# Editing a nanobody against a clostridial helix-turn-helix regulator

The target is a helix-turn-helix transcriptional regulator from Clostridia, possibly one domain of it: MNLTNLKIYRNVYGYTQEDLAKVLGVTKTSYANKETGRRKITLTEAKTMADLFDISIEELFFSHEVHIKDTQARKVCSNL

The starting binder is a nanobody, numbered sequentially along its chain: EVQLAESGGGLVEPGGSLRLSCAASGRTISDYSLGWGRQAPGKQRELVATITRRGSPVYVDSVKGRFTISRDNAKNTVYLQMNSLKPEDTAVYYCNAHRKYDSGPLSSSWGQGTQVTVSS

Modelled complex:
């Protein structure tokens, strides 16, 4: 299981680890350990996160690293 | 590039209901997953709900059973029906849209926000 894309999708969507924890019904610490691979991700949790990002479980956890383009967030940051 | 405009916010009593709308322009929303976030004063923006291109919703625990996200691709609009509102739901609500390419970059856009206030 490759967890790199999970972090990429979460960051591009602008979600915190606490946001994902609230989606899964777990603590922030529990989610952080899942994102690093120190705690297991259940199939139900994997499906929920794949639906959150509108991609397959395979793309989220078993695919090559995706490229990032966050044009709207970069524009907002540039204006600050 | 997609542009988003939220509306439907206002002042309601606890237990009341509001329906938020987010009108998209510049692009059709058919290729986007859509969502709502919110930000209370002095706090970080937090996720509320998302809906996939095919209409599958995801909610955070605090709003499950009370909020319903929906999309109408023909009207280029996403909605958030908020029922059983609580004072802790008070925030500026932001619509967002996310797109990915099969072999290319991810992208995202956020609207300007609409105020929801729940107070007795």
């Amino acid at each position: 299981m490759n967890l790199t894309n999970l972090k990429i999708y979460r960051n591009v969507y602008g979600y915190t680890q606490e946001d994902l924890a609230k989606v899964l019904g777990v603590t922030k610490t529990s989610y952080a350990n899942k994102e690093t691979g120190r705690r297991k991700i259940t199939l139900t949790e994997a499906k929920t996160m794949a639906d959150l990002f509108d991609i397959s479980i395979e793309e989220l956890f078993f695919s090559h690293e995706v490229h990032i383009k966050d044009t709207q967030a970069r524009k907002v940051c540039s204006n600050l | 590039e997609v542009q988003l405009a939220e509306s439907g916010g206002g002042l309601v009593e606890p237990g009341g209901s509001l329906r938020l709308s987010c009108a998209a322009s510049g692009r059709t929303i058919s290729d986007y997953s859509l969502g709502w976030g919110r930000q209370a004063p002095g706090k970080q923006r937090e996720l509320v709900a998302t809906i996939t291109r095919r209409g599958s919703p995801v909610y955070v625990d605090s709003v499950k059973g009370r909020f319903t996200i929906s999309r109408d691709n023909a009207k280029n609009t996403v909605y958030l029906q908020m029922n059983s509102l609580k004072p802790e739901d008070t925030a500026v609500y932001y619509c967002n849209a996310h797109r990915k390419y099969d072999s290319g970059p991810l992208s995202s856009s956020w609207g300007q926000g609409t105020q929801v206030t729940v107070s007795s």

All structures and binding outcomes here are computed predictions, and none has been measured.

## Round 1: P105L and S107T

With P105L and S107T in the binder's CDR3, the complex is predicted to be about as stable as with the parent, the best design so far. P105 lies against target H67, whereas leucine finds no lasting partner, and position 107 stays peripheral. Binder D61 also loses its backbone hydrogen bond to target K22. These contacts seem dispensable here, and neither edit is kept.

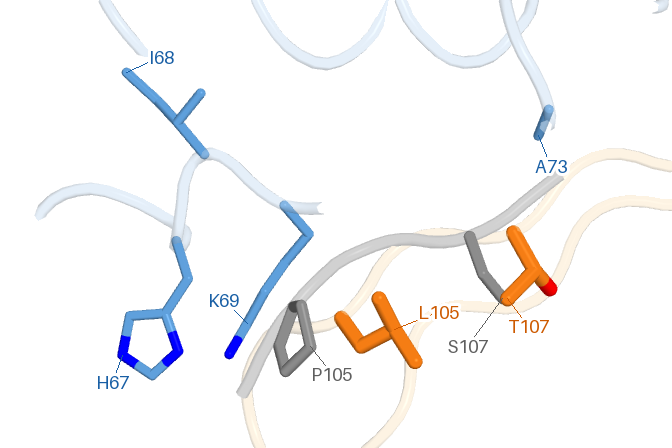
P105L and S107T near target H67 and K69, with old side chains gray, new ones orange and target residues blue. In every panel, a dashed line is a polar contact in that particular model; only those that persist from model to model count as bonds in the text.

## Round 2: S107W and S109V

The predicted outcome of S107W and S109V is no real change in binding. Even tryptophan at 107 only grazes target Y13, and neither residue at 109 engages the target. Hydrophobic bulk probably gains little without a surface to cover, and the parent stays.

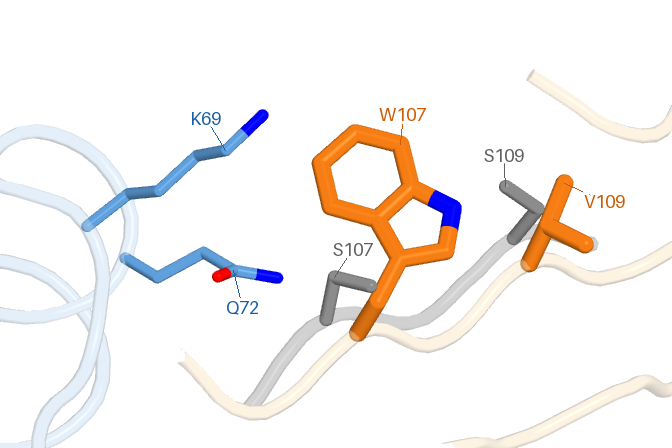
S107W and S109V, with target K69 and Q72.

## Round 3: R53K

Introducing R53K into CDR2 lowers predicted affinity, so it is dropped. Arginine forms a salt bridge with D54, in a target loop, and hydrogen-bonds to its backbone. Lysine remains against D54 and keeps the bond made by the binder's backbone, but loses the other polar links. Charge alone appears insufficient without arginine's reach and branched hydrogen-bonding tip.

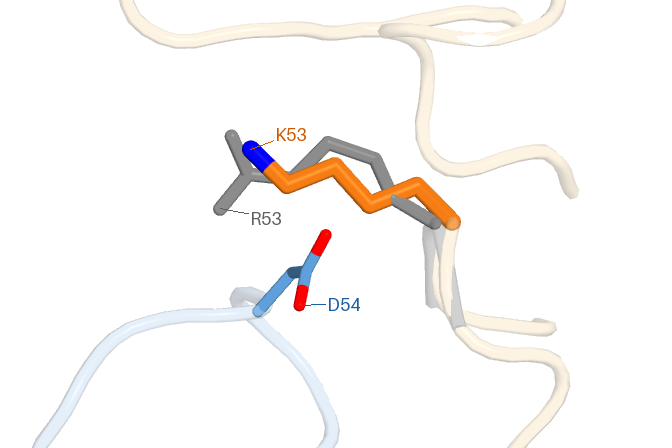
R53K beside target D54.

## Round 4: R53W

The R53W variant is predicted to associate with the target far less readily than the parent, and is discarded. It cannot be placed reliably on the target, so its contacts are unknown. A rigid, uncharged ring is presumably a poor substitute for arginine beside target D54.

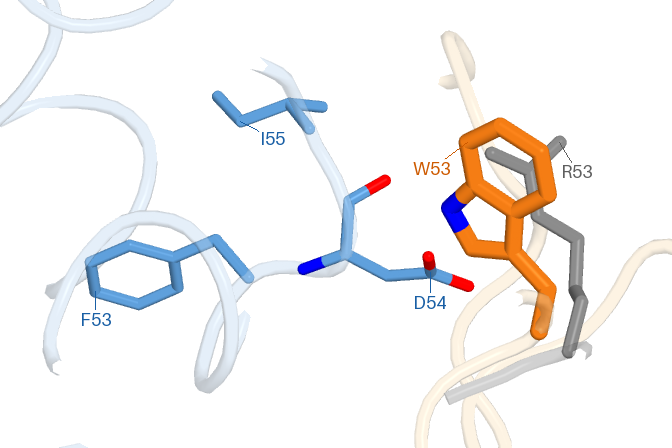
R53W laid onto the parent's pose, near target F53, D54 and I55.

## Round 5: S33I and S108G

Assuming the binder acquires S33I in CDR1 and S108G in CDR3, the complex should be about as stable as before. Isoleucine touches target D54, as serine does, while glycine gives up only glancing contacts. The binder shifts: its D61 reaches target G25, but its L47 leaves target D19 and its L106 leaves target Y9. The parent is retained.

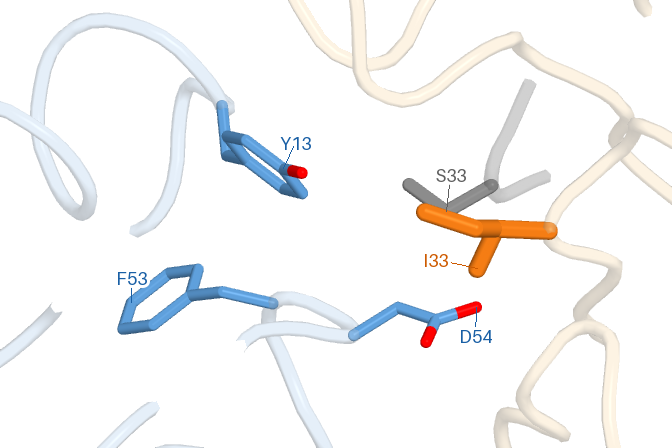
S33I with target Y13, F53 and D54.

## Round 6: R53P and S107D

The outcome of R53P and S107D is a large predicted loss of binding, and both are rejected. Proline still touches target D54 but has neither a charge nor a backbone NH, and the polar links at 53 vanish. Binder S33 also loses D54, and D107 has no stable partner. Round 3 makes R53P the likelier cause, although this pair does not isolate it.

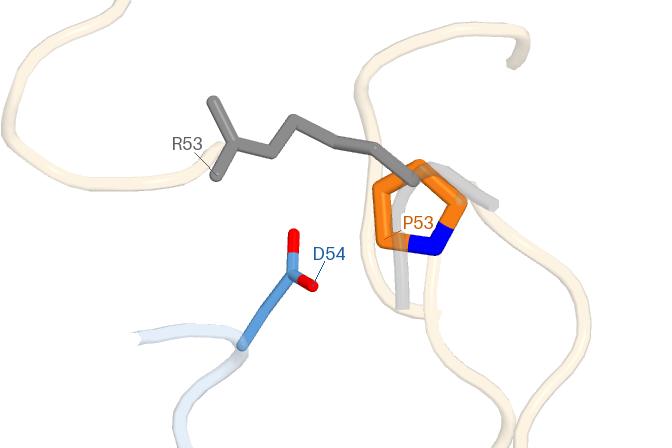
R53P beside target D54.

## Round 7: T50S and V58A

Introducing T50S and V58A into CDR2 sharply lowers predicted affinity, so the parent stands. Binder T50 rests on target L52, and V58 sits against the helical target residues V23, D51 and L52. Serine merely brushes L52, alanine disengages, and binder V60 and D61 lose target K22. Trimming both side chains plausibly leaves a hydrophobic patch poorly covered.

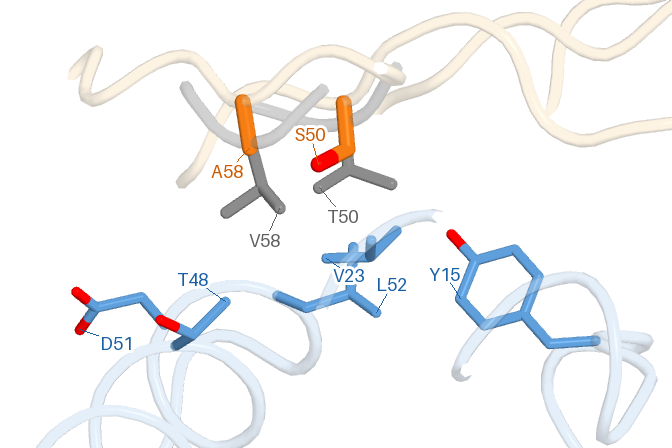
T50S and V58A facing target V23, D51 and L52.

## Round 8: T50A

The T50A variant is expected to bind less readily than the parent and is not kept. Alanine only skims target Y15 and L52, where threonine sits firmly on L52. This single edit suggests that threonine's bulk matters in its own right, while the larger loss in round 7 hints that V58 contributes too.

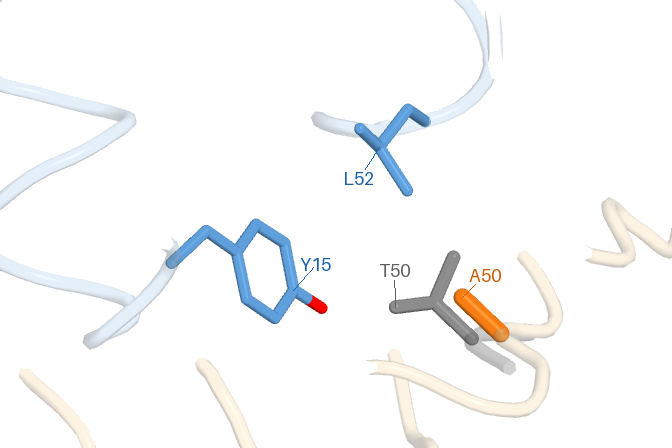
T50A with target Y15 and L52.

## Round 9: S56K

Assuming the binder acquires S56K in CDR2, the modelled complex is more stable. Serine makes no lasting contact, whereas lysine reaches D51 on a target helix. The added packing may explain the gain, perhaps helped by a positive charge near the aspartate, though no salt bridge is seen. This variant becomes the parent.

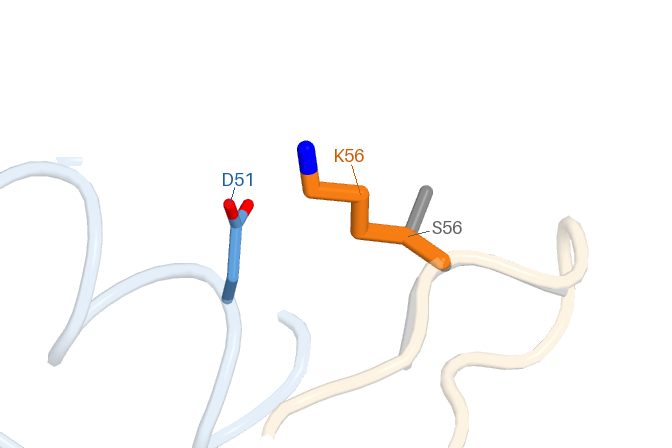
S56K beside target D51.

## Round 10: K56R and L106I

The predicted outcome of K56R and L106I is essentially unchanged binding. Arginine adds a salt bridge to target D51 but comes close to the positive target K47, effects that may offset each other. In CDR3, isoleucine covers target Y9, V12 and Y13 as leucine does, and gains a backbone hydrogen bond to target Q72. Neither edit is carried forward.

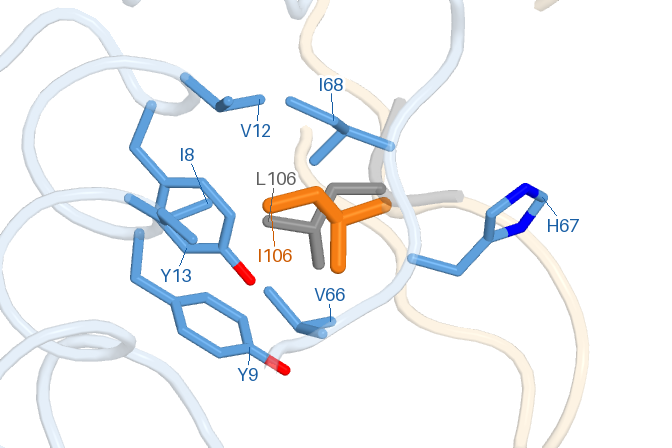
L106I among target Y9, V12, Y13 and H67.

## Round 11: Y59W and K100R

Introducing Y59W into CDR2 and K100R into CDR3 reduces predicted affinity, and both are dropped. Either aromatic residue at binder position 59 only brushes target V23. The parent's K100 forms a salt bridge with target E59, whereas arginine contacts target I55 and the backbone of D54. Binder T52 and V58 lose target D51 and V23 respectively, and K56 nears target K47. The disturbed CDR2 packing may explain the loss, but neither edit can be singled out.

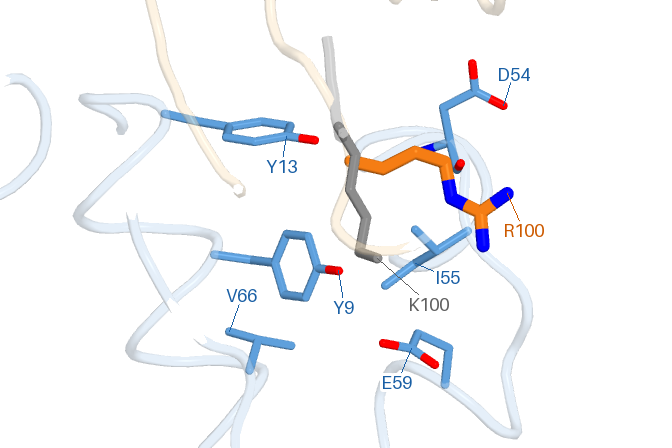
K100R with target D54, I55 and E59.

## Round 12: K100H

The K100H variant is predicted to associate about as readily as the parent, which stays. Histidine trades the salt bridge with target E59 for much the same D54 and I55 contacts that arginine makes. Losing that bridge is therefore unlikely to explain round 11 by itself.

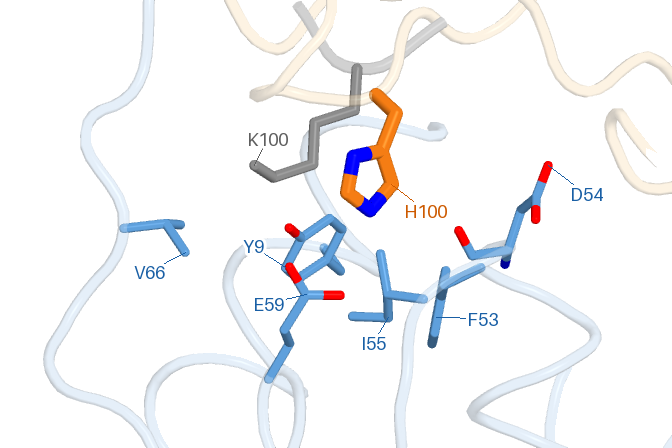
K100H near target D54, I55 and E59.

## Round 13: K100V

With K100V, the complex is expected to be about as stable as before. Valine gives up target E59 and leans on D54, while the binder shifts and its L106 leaves target V12 and Y13. Position 100 appears tolerant of quite different side chains, and lysine is retained.

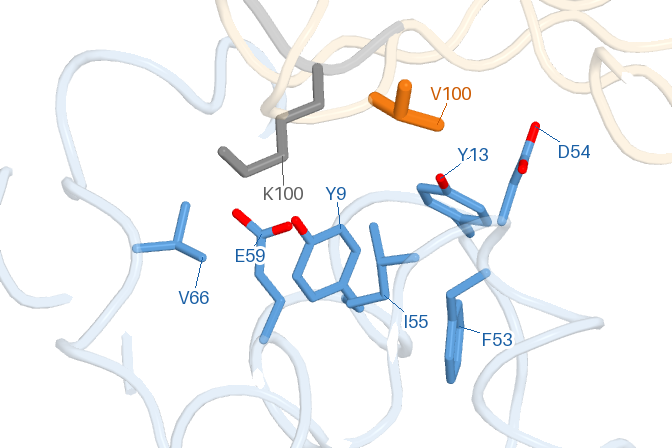
K100V with target D54, I55 and E59.

## Round 14: G104R and L106V

The outcome of G104R and L106V in CDR3 is a predicted gain in binding. Where glycine has no partner, arginine lies against target H67, despite the like charge of target R74 nearby. Valine keeps only a light touch on target V12, but the binder shifts and its P105 takes over packing against target Y9 and V12. The gain may come from this new seating and cannot be assigned to one edit. Both enter the parent.

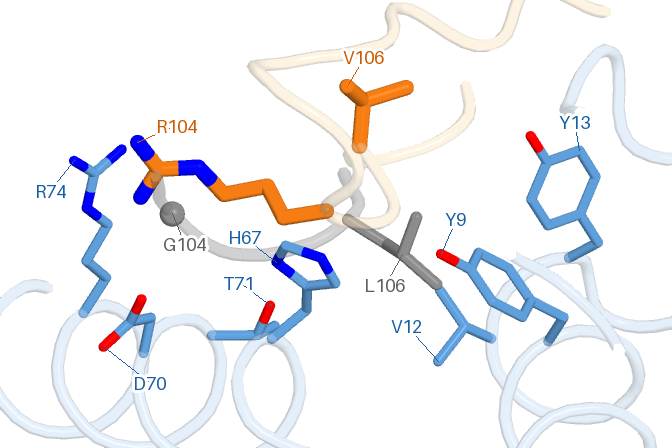
G104R and L106V with target Y9, V12, H67 and R74.

## Round 15: T52I and R104Y

Introducing T52I into CDR2 and R104Y into CDR3 greatly reduces predicted affinity, so neither is kept. T52 touches target D51 and D54, but isoleucine retains only D54, and binder K56 approaches target K47. Tyrosine keeps target H67, adds K69 and removes the like-charge pairing, so its contacts do not explain the loss. Removing a hydroxyl between aspartates may be costly, but T52I is not tested alone.

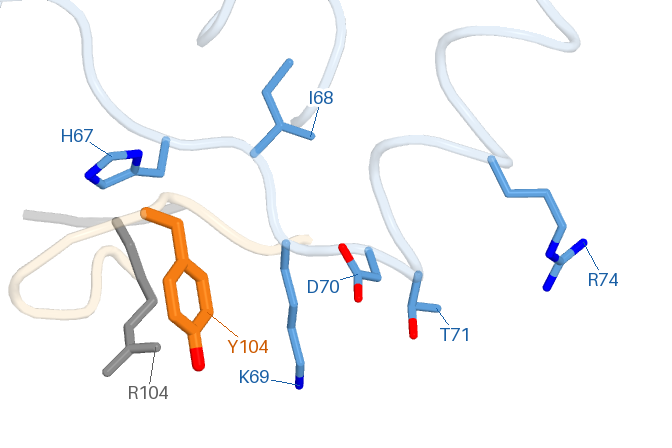
R104Y with target H67, K69 and R74.

## Round 16: S33Y

The S33Y variant is predicted to bind far less readily than the parent and is discarded. Tyrosine keeps target D54 and adds F53, and binder V106 reaches target Y13 as the pose shifts. Added contacts need not mean a better fit. Since isoleucine is tolerated in round 5, the larger ring may be pushing the binder out of position.

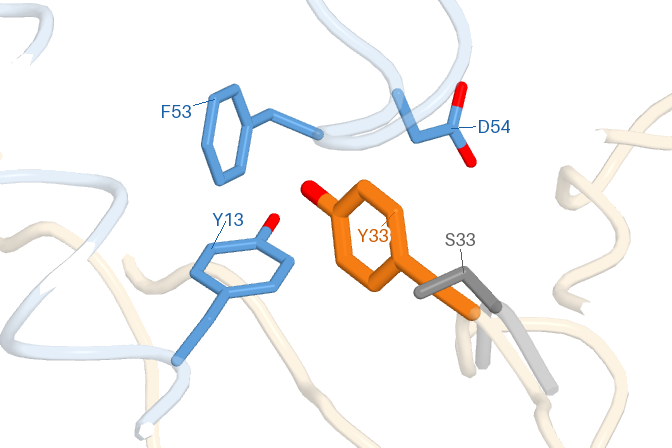
S33Y with target Y13, F53 and D54.

## Round 17: S33R and Y59D

Assuming the binder acquires S33R and Y59D, the complex is predicted to be far less stable, and the parent stands. No dependable binding arrangement emerges, so contacts cannot be compared. Arginine may crowd position 33, as tyrosine seems to, but a new negative charge at binder position 59 could also contribute.

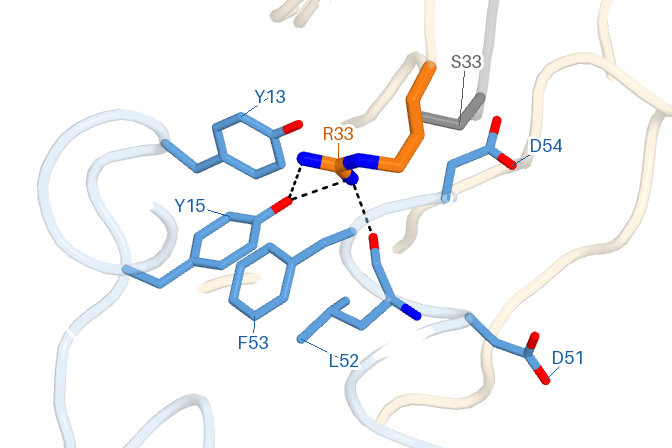
S33R with target Y13, L52, F53 and D54.

## What this target wants from a binder

The best design carries S56K, G104R and L106V: EVQLAESGGGLVEPGGSLRLSCAASGRTISDYSLGWGRQAPGKQRELVATITRRGKPVYVDSVKGRFTISRDNAKNTVYLQMNSLKPEDTAVYYCNAHRKYDSRPVSSSWGQGTQVTVSS

It is predicted to bind far better than the starting nanobody, with a confidently modelled interface.

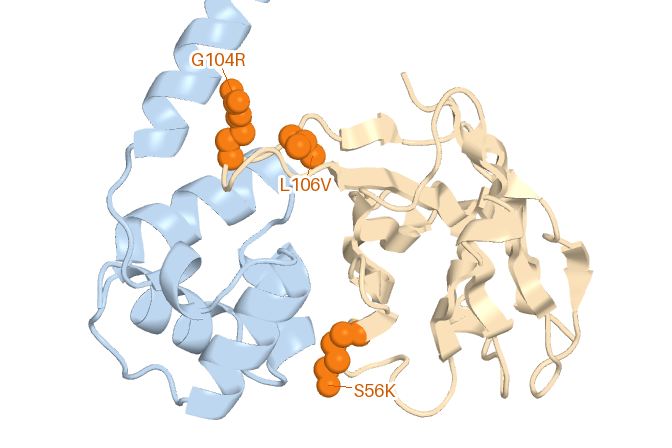
The final complex, with the target pale blue, the binder pale orange and side chains that differ from the start as orange spheres.

The predictions favor a CDR2 fitted closely to target D51, L52 and D54. That means arginine at binder position 53 for its polar links to D54, lysine at 56 (or perhaps arginine) to reach D51, and the branched T50 and V58 to cover the patch around L52 and V23. A small polar residue such as threonine is the safer choice at 52.

In CDR3, they favor R104 and V106 together, with R104 on target H67 and P105 on target Y9 and V12. Binder H98 rests on target Y13, while framework residues E46, L47, V60 and D61 meet target Y15, D19 and K22, though none of these is edited. Binder position 100 tolerates histidine or valine, and added bulk at 107 and 109 brings no predicted benefit.

The predictions argue against replacing R53, even with lysine, against shrinking T50 alone or with V58, and against a side chain as large as tyrosine at binder position 33.